Scientist: The target is a DUF4870 domain-containing protein from a Chloroflexota bacterium.

Target sequence: MENKSELIEQLQSLIAIKILHAIALSFSFLYGPLTGLAWIIICLKNKKFEWDASTNTINFTALVVFLVLVWTKRLLDKKIETIKSKLAG

Starting binder: PIIAIADIVFSKVGPPLLGVLFELLEIVLNPENEEELEEILEKVDQIEYIFYAIIFKIFFKLIEEEEEEEEEEEEEEEEED

Predicted complex (target, then binder):
């Protein structure tokens, strides 16, 4: 998979995956870290912790998804840079 | 209530985010040249950053508005009693 035509097809596929990944990452950001930060701020402002199992389950699940997607973003970016480097050379 | 506000942000921001990203995806699948792929790669990173800022701003604006409405309702109920 070292000729230019094959490298361009791989880059094409990786960028398409990155676009779809960006959608998932944006929504997990909303429901994970932002929602969790808002919950913490409200708890500190009201000086009490109100536990809601359904809300906290959604928040924790989205936080885990967000962290996985951040890690896979790093892997995708590494693969993309490797292919760009091969195309330059 | 926090999740309900997140749902409102999703409904406001989701459609334009999906629209822009799917337009970029169509170009990636049928590029005119190699330079177009590089442009799309840079645009994806920029769009992510911009939408994170928009999501953050709208989300906390709506949370502040919800807290103000709840405080006004509680004060009015206490006065009527």

Every structure and binding effect we discuss is computed, not measured.

The first candidate has two mutations in the binder: valine in place of Phe10 and leucine in place of Phe59. What happens?

Colleague: The modelled interaction gets weaker. Phe59, in the binder's second helix, lies across the target's Leu30, Leu34, Thr35 and Ala38, whereas leucine reaches only Leu34. Val10 still meets the target's Phe27 and adds Tyr31. That makes the lost ring at 59 the likelier cause, though this pair cannot establish it.

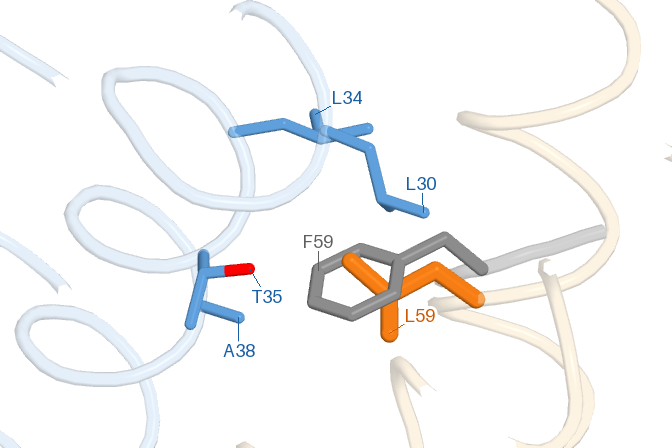
Leucine in place of Phe59 near Leu30, Leu34, Thr35 and Ala38, with the old side chain gray, the new one orange and target residues blue. Only one of the repeated predictions is pictured each time, with dashes for its possible hydrogen bonds; the text counts only contacts that most of the models share.

Scientist: What about glycine in place of Ala6, with methionine in place of Val44?

Colleague: This candidate scores below the starting design. Ala6, in the first helix, rests against the target's Leu30 and Tyr31, which glycine only grazes. Glycine also tends to destabilize helices. Met44 keeps valine's partners, the target's Lys18 and Ile19, so I suspect position 6.

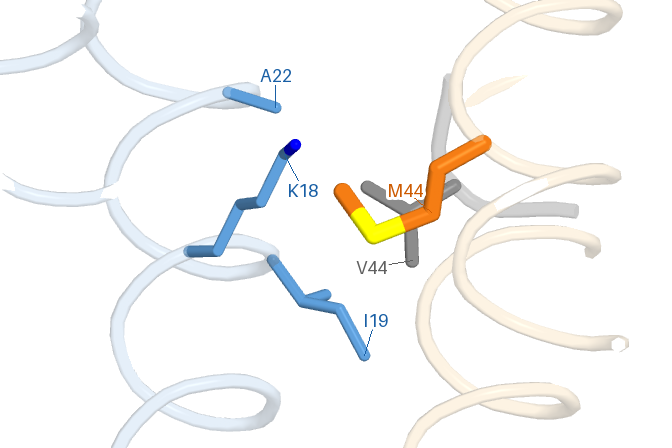
Methionine in place of Val44, beside the target's Lys18, Ile19 and Ala22.

Scientist: And alanine in place of Val28 alone?

Colleague: It is predicted to be harmless, with no gain, so the starting design remains the current lead. Alanine gives up valine's packing against the target's Gln12, Ile15 and Ala16, but the backbone hydrogen bond to Gln12 survives. That side-chain packing appears dispensable.

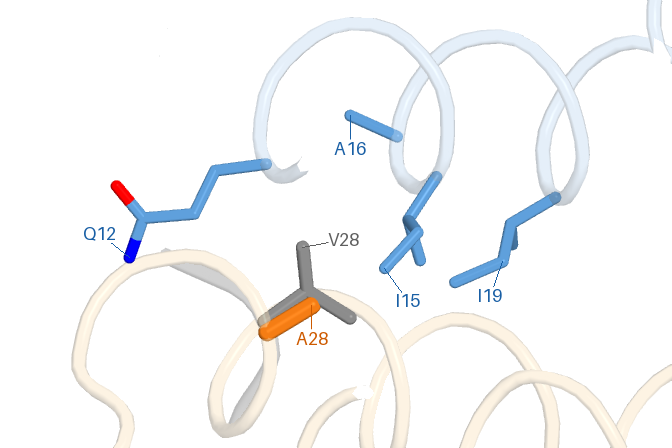
Alanine in place of Val28, with the target's Gln12, Ile15, Ala16 and Ile19.

Scientist: How about proline in place of Ile2 and glutamine in place of Glu48?

Colleague: The modelled interaction gets stronger, and both mutations enter the current lead. Pro2 keeps isoleucine's contacts with the target's Ala38, Trp39 and Ile42, though not Thr35, and proline often suits the start of a helix. Gln48 trades a salt bridge with the target's Lys73 for a hydrogen bond to the backbone of its Ala22. An amide can donate that bond, which a charged glutamate cannot. Either mutation could explain the gain.

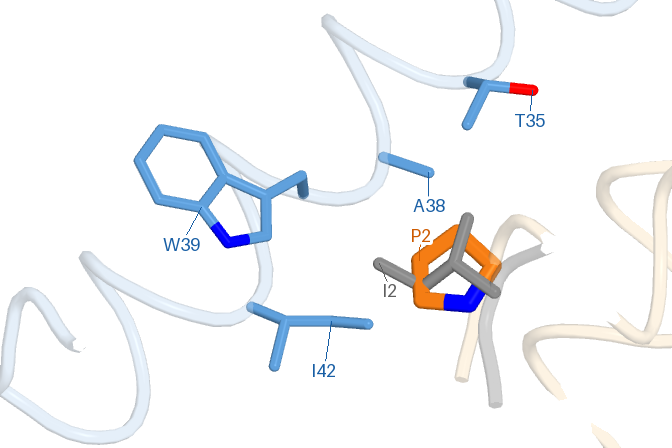
Proline in place of Ile2, near the target's Thr35, Ala38, Trp39 and Ile42.

Scientist: From there, what does phenylalanine in place of Pro2 do, with tyrosine in place of Ala6?

Colleague: The pair scores far below the current lead. Despite their size, Phe2 loses the target's Trp39 and Tyr6 loses its Tyr31. The binder's Ile3 and Phe10 also shed contacts, suggesting that the rings keep this end of the helix from sitting closely.

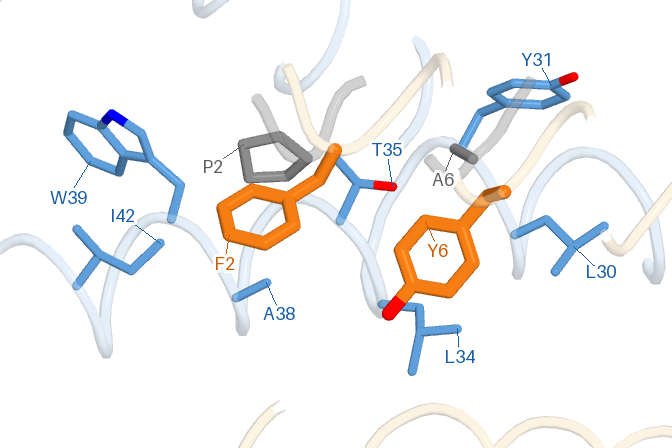
Phenylalanine in place of Pro2 and tyrosine in place of Ala6, with the target's Leu30, Tyr31, Leu34, Thr35, Ala38, Trp39 and Ile42.

Scientist: Suppose we take methionine in place of Tyr52 and phenylalanine in place of Ile63.

Colleague: Together they are predicted to be helpful, and both are carried forward. Ile63 hardly reaches the target's Ala38, while Phe63 covers Ala38, Ile41 and Ile42, a nonpolar surface suited to a ring. Met52 keeps the target's Phe29 but loses Ser26, and the binder's Glu71 gains a salt bridge with the target's Lys45. The added coverage is a plausible cause, but neither mutation appears alone.

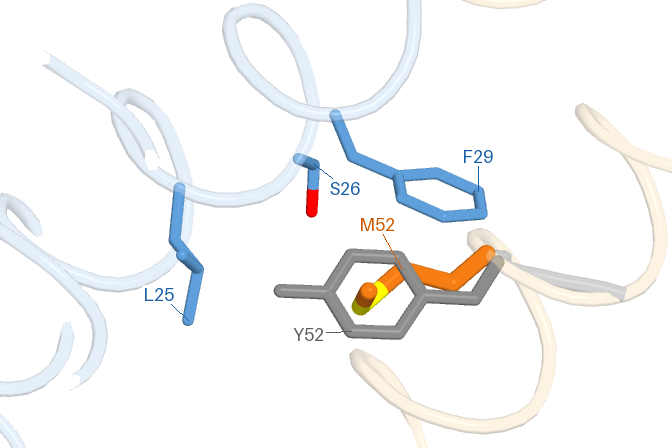
Methionine in place of Tyr52, beside the target's Leu25, Ser26 and Phe29.

Scientist: What of valine in place of Gly14 and glutamine in place of Phe59?

Colleague: The modelled interaction weakens. Val14 makes fuller contact with the target's Phe27 than glycine does, but Gln59 retains only its Leu34, losing Leu30 and Ala38. A polar amide is probably a poor cover for that greasy patch.

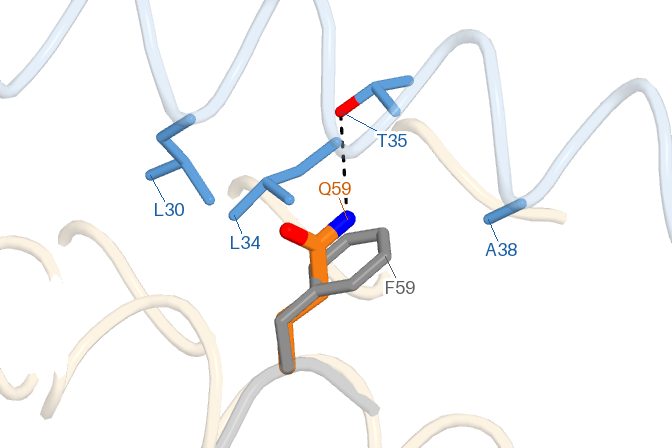
Glutamine in place of Phe59, facing the target's Leu30, Leu34, Thr35 and Ala38.

Scientist: And methionine in place of Ala6, with arginine in place of Glu34?

Colleague: That combination is predicted to be harmful. Met6 adds the target's Thr35 to alanine's contacts, though it may crowd a close fit. Arg34 stays against the target's Ile8 but replaces a salt bridge to its Lys4 with a like charge. Either could be responsible.

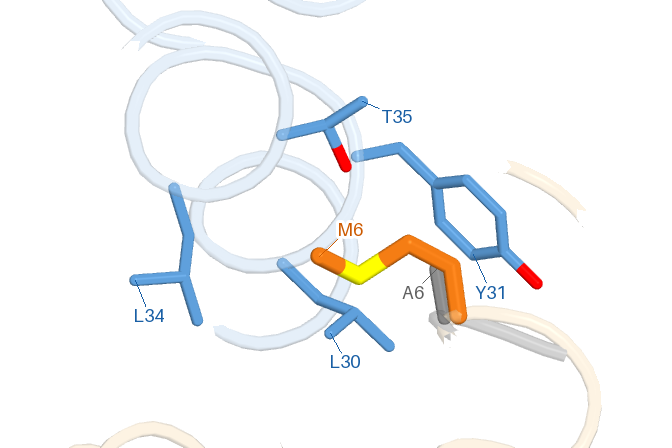
Methionine in place of Ala6, near the target's Leu30, Tyr31, Leu34 and Thr35.

Scientist: How does alanine in place of Val28 fare alongside tyrosine in place of Phe59?

Colleague: It scores about level with the current lead, which stays. Ala28 again keeps its backbone bond to the target's Gln12. Tyr59 preserves phenylalanine's contacts with the target's Leu30, Leu34 and Ala38, so either aromatic ring seems to serve.

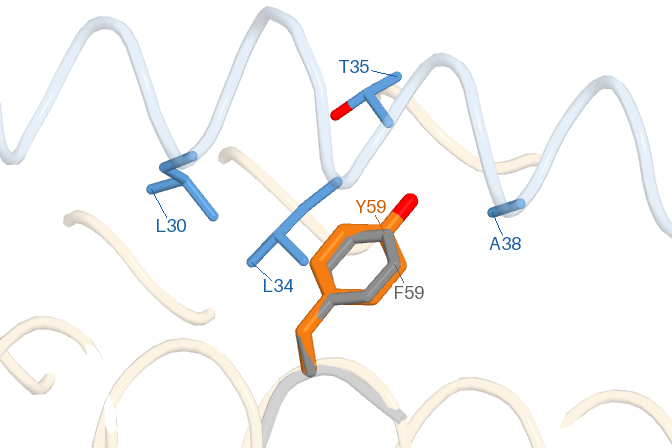
Tyrosine in place of Phe59, against the target's Leu30, Leu34, Thr35 and Ala38.

Scientist: What about asparagine in place of Asp7 and alanine in place of Leu41?

Colleague: The pair is predicted to be harmless, but is not kept. Asn7 still hydrogen-bonds to the target's Tyr31, a bond that needs no charge. Ala41 holds on to the target's Ile15 while losing Lys18 and Ile80, apparently at little cost.

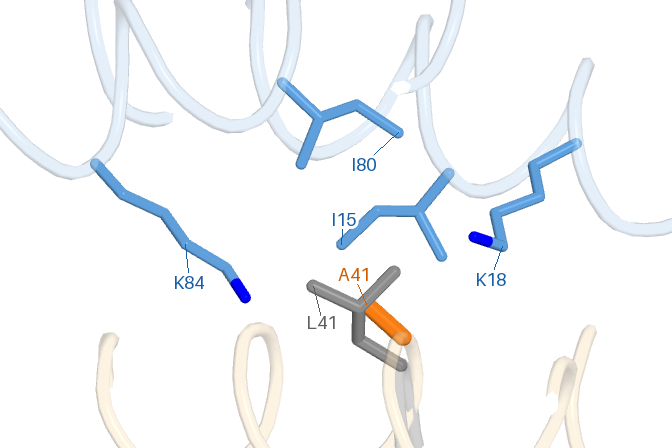
Alanine in place of Leu41, with the target's Ile15, Lys18, Ile80 and Lys84.

Scientist: Take alanine in place of Pro2 with glutamine in place of Glu67.

Colleague: This scores below the current lead. Proline nestles against the target's Ala38, Trp39 and Ile42, while alanine merely brushes Thr35 and Ala38. Neutral Gln67 forfeits the salt bridge to the target's Lys45. Both losses could matter.

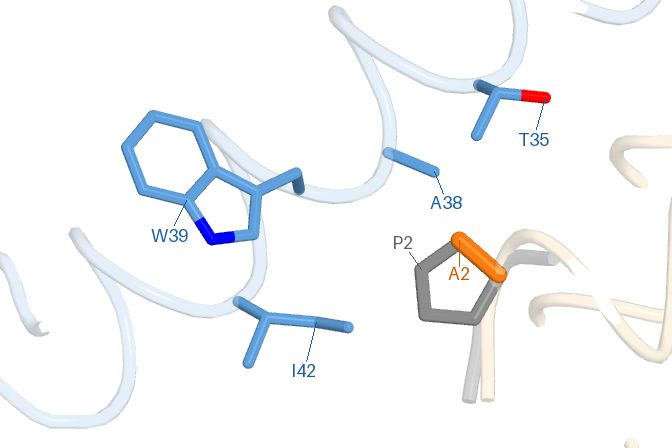
Alanine in place of Pro2, near the target's Thr35, Ala38, Trp39 and Ile42.

Scientist: And valine in place of Leu17, plus glutamine in place of Leu21?

Colleague: The modelled interaction is essentially unchanged, so neither is adopted. Val17 still meets the target's Phe27, and Gln21 keeps its Ile23 and adds Ile19. This stretch of the first helix seems to accept a shorter or more polar side chain.

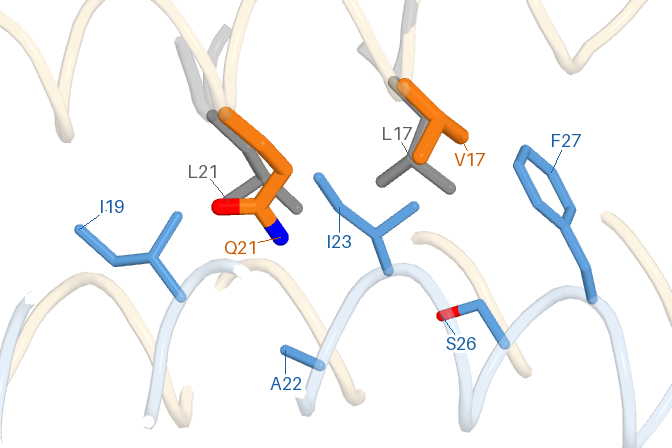
Glutamine in place of Leu21 and valine in place of Leu17, along the target's Ile19, Ala22, Ile23, Ser26 and Phe27.

Scientist: What comes of alanine in place of Leu25 and methionine in place of Leu29?

Colleague: They score about the same as the current lead, which stands. Ala25 loses most of leucine's contact with the target's Ala16 and Ile19, while Met29, like leucine, only skims its Gln12. Packing near this end of the first helix looks forgiving.

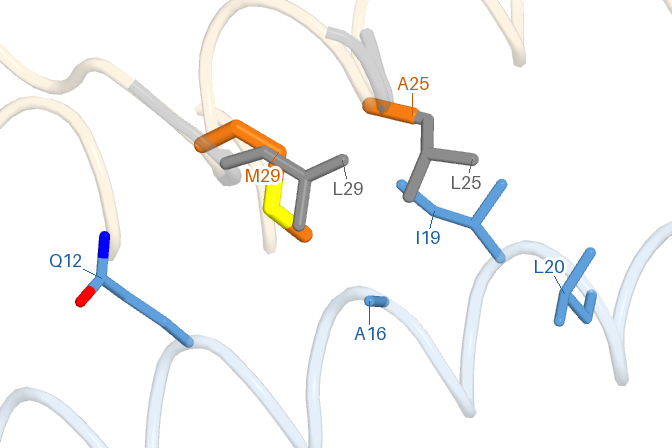
Alanine in place of Leu25 and methionine in place of Leu29, with the target's Gln12, Ala16, Ile19 and Leu20.

Scientist: How about methionine in place of Val9 and asparagine in place of Asp45?

Colleague: The modelled interaction gets much weaker. Met9 touches the target's Leu30, as valine does. Asn45 reduces a salt bridge with the target's Lys18 to a hydrogen bond. Leaving that lysine without its countercharge may be costly, although I cannot exclude an effect of the longer methionine.

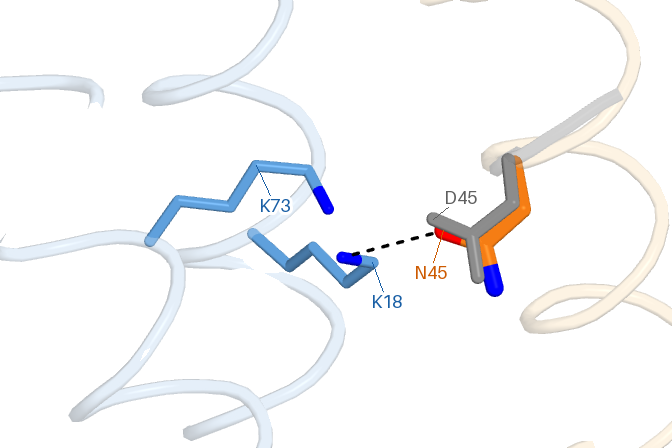
Asparagine in place of Asp45, with the target's Lys18 and Lys73.

Scientist: What if methionine in place of Ala6 comes with isoleucine in place of Phe59?

Colleague: That is predicted to be very harmful. Ile59 keeps only the target's Leu34, losing Leu30 and Ala38. Met6 adds the target's Leu34 and Thr35, but the binder's Phe10, Leu17 and Phe60 all lose contacts. Extra bulk at 6 and a missing ring at 59 may together unsettle the fit.

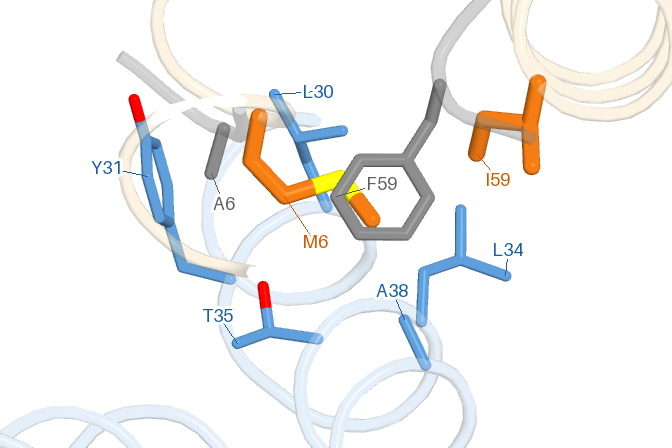
Methionine in place of Ala6 and isoleucine in place of Phe59, around the target's Leu30, Tyr31, Leu34, Thr35 and Ala38.

Scientist: And proline in place of Glu34, with alanine in place of Leu41?

Colleague: The pair is predicted to be harmless, and the current lead holds. Ala41 again retains just the target's Ile15. Pro34 stays against its Ile8 but loses the Lys4 salt bridge. That bridge seems optional, so its loss alone probably does not explain the earlier drop with Arg34 and Met6.

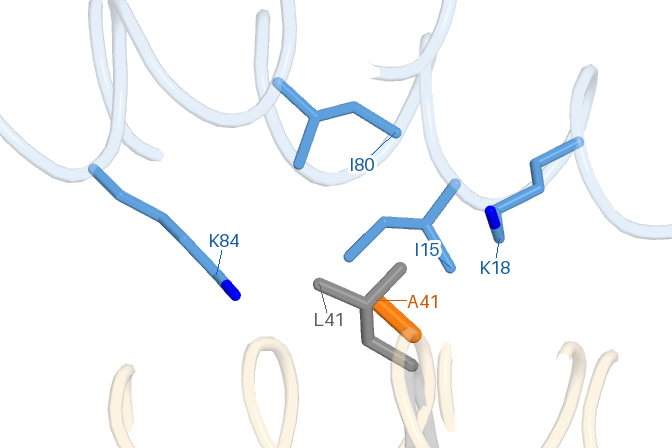
Alanine in place of Leu41, beside the target's Ile15, Lys18, Ile80 and Lys84.

Scientist: What does leucine in place of Phe59 do by itself?

Colleague: It scores below the current lead. Leucine again keeps the target's Leu34 and loses Leu30 and Ala38, and this time no second mutation shares responsibility. Being hydrophobic is apparently not enough here: the patch seems to need a ring's breadth.

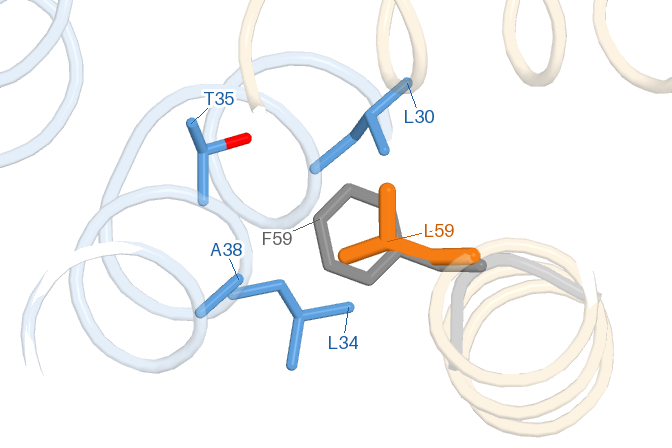
Leucine in place of Phe59, facing the target's Leu30, Leu34, Thr35 and Ala38.

Scientist: And lysine in place of Glu70?

Colleague: The modelled interaction gets stronger, and this becomes the current lead. Neither side chain makes a lasting contact with the target, so contacts do not explain the gain. Lysine might ease repulsion within the binder's glutamate-rich tail, but that is a guess.

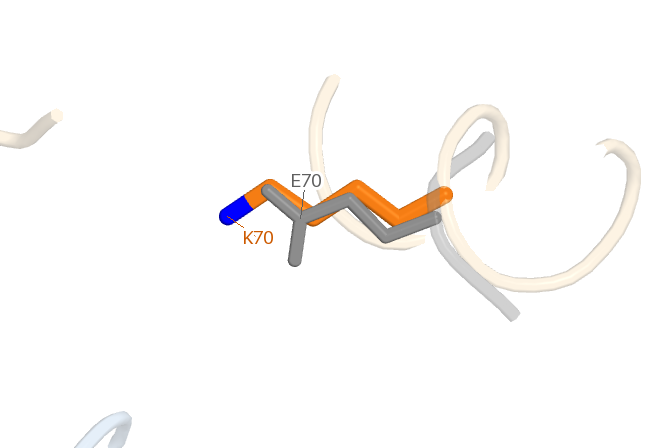
Lysine in place of Glu70, with no target residue close enough to be drawn.

Scientist: Which design is best overall?

Colleague: That one, which carries Pro2, Gln48, Met52, Phe63 and Lys70. It scores far above the starting design, and its interface is predicted with confidence.

Final binder: PPIAIADIVFSKVGPPLLGVLFELLEIVLNPENEEELEEILEKVDQIQYIFMAIIFKIFFKLFEEEEEEKEEEEEEEEEED

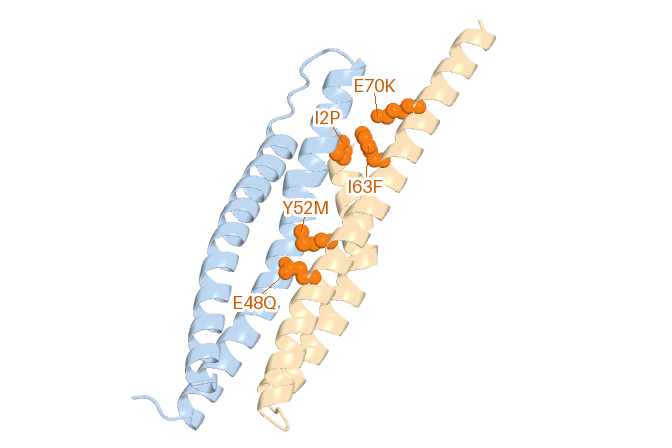
The whole final complex, with the target pale blue, the binder pale orange and side chains that differ from the start as orange spheres.

Scientist: So what does this target want from a binder?

Colleague: The predictions favor close coverage of the target's largely nonpolar surface from Leu30 to Ile42. The clearest preference is an aromatic ring at binder position 59, either phenylalanine or tyrosine. Nearby, they favor compact Pro2 and Ala6, along with Phe63, although evidence for these comes from paired mutations.

With the same caveat, they favor Met52 against the target's Phe29, Gln48 bonding to the backbone of its Ala22, and acidic Asp45 and Glu67 opposite its Lys18 and Lys45. Lysine is favored at binder position 70 for reasons that remain unclear. Binder positions 17, 21, 25, 28 and 41 tolerate smaller or more polar replacements.

The changes to avoid, on these predictions, are losing the ring at 59 and probably also putting glycine or bulky residues at 6, replacing Pro2 with alanine or phenylalanine, and neutralizing Asp45 or Glu67.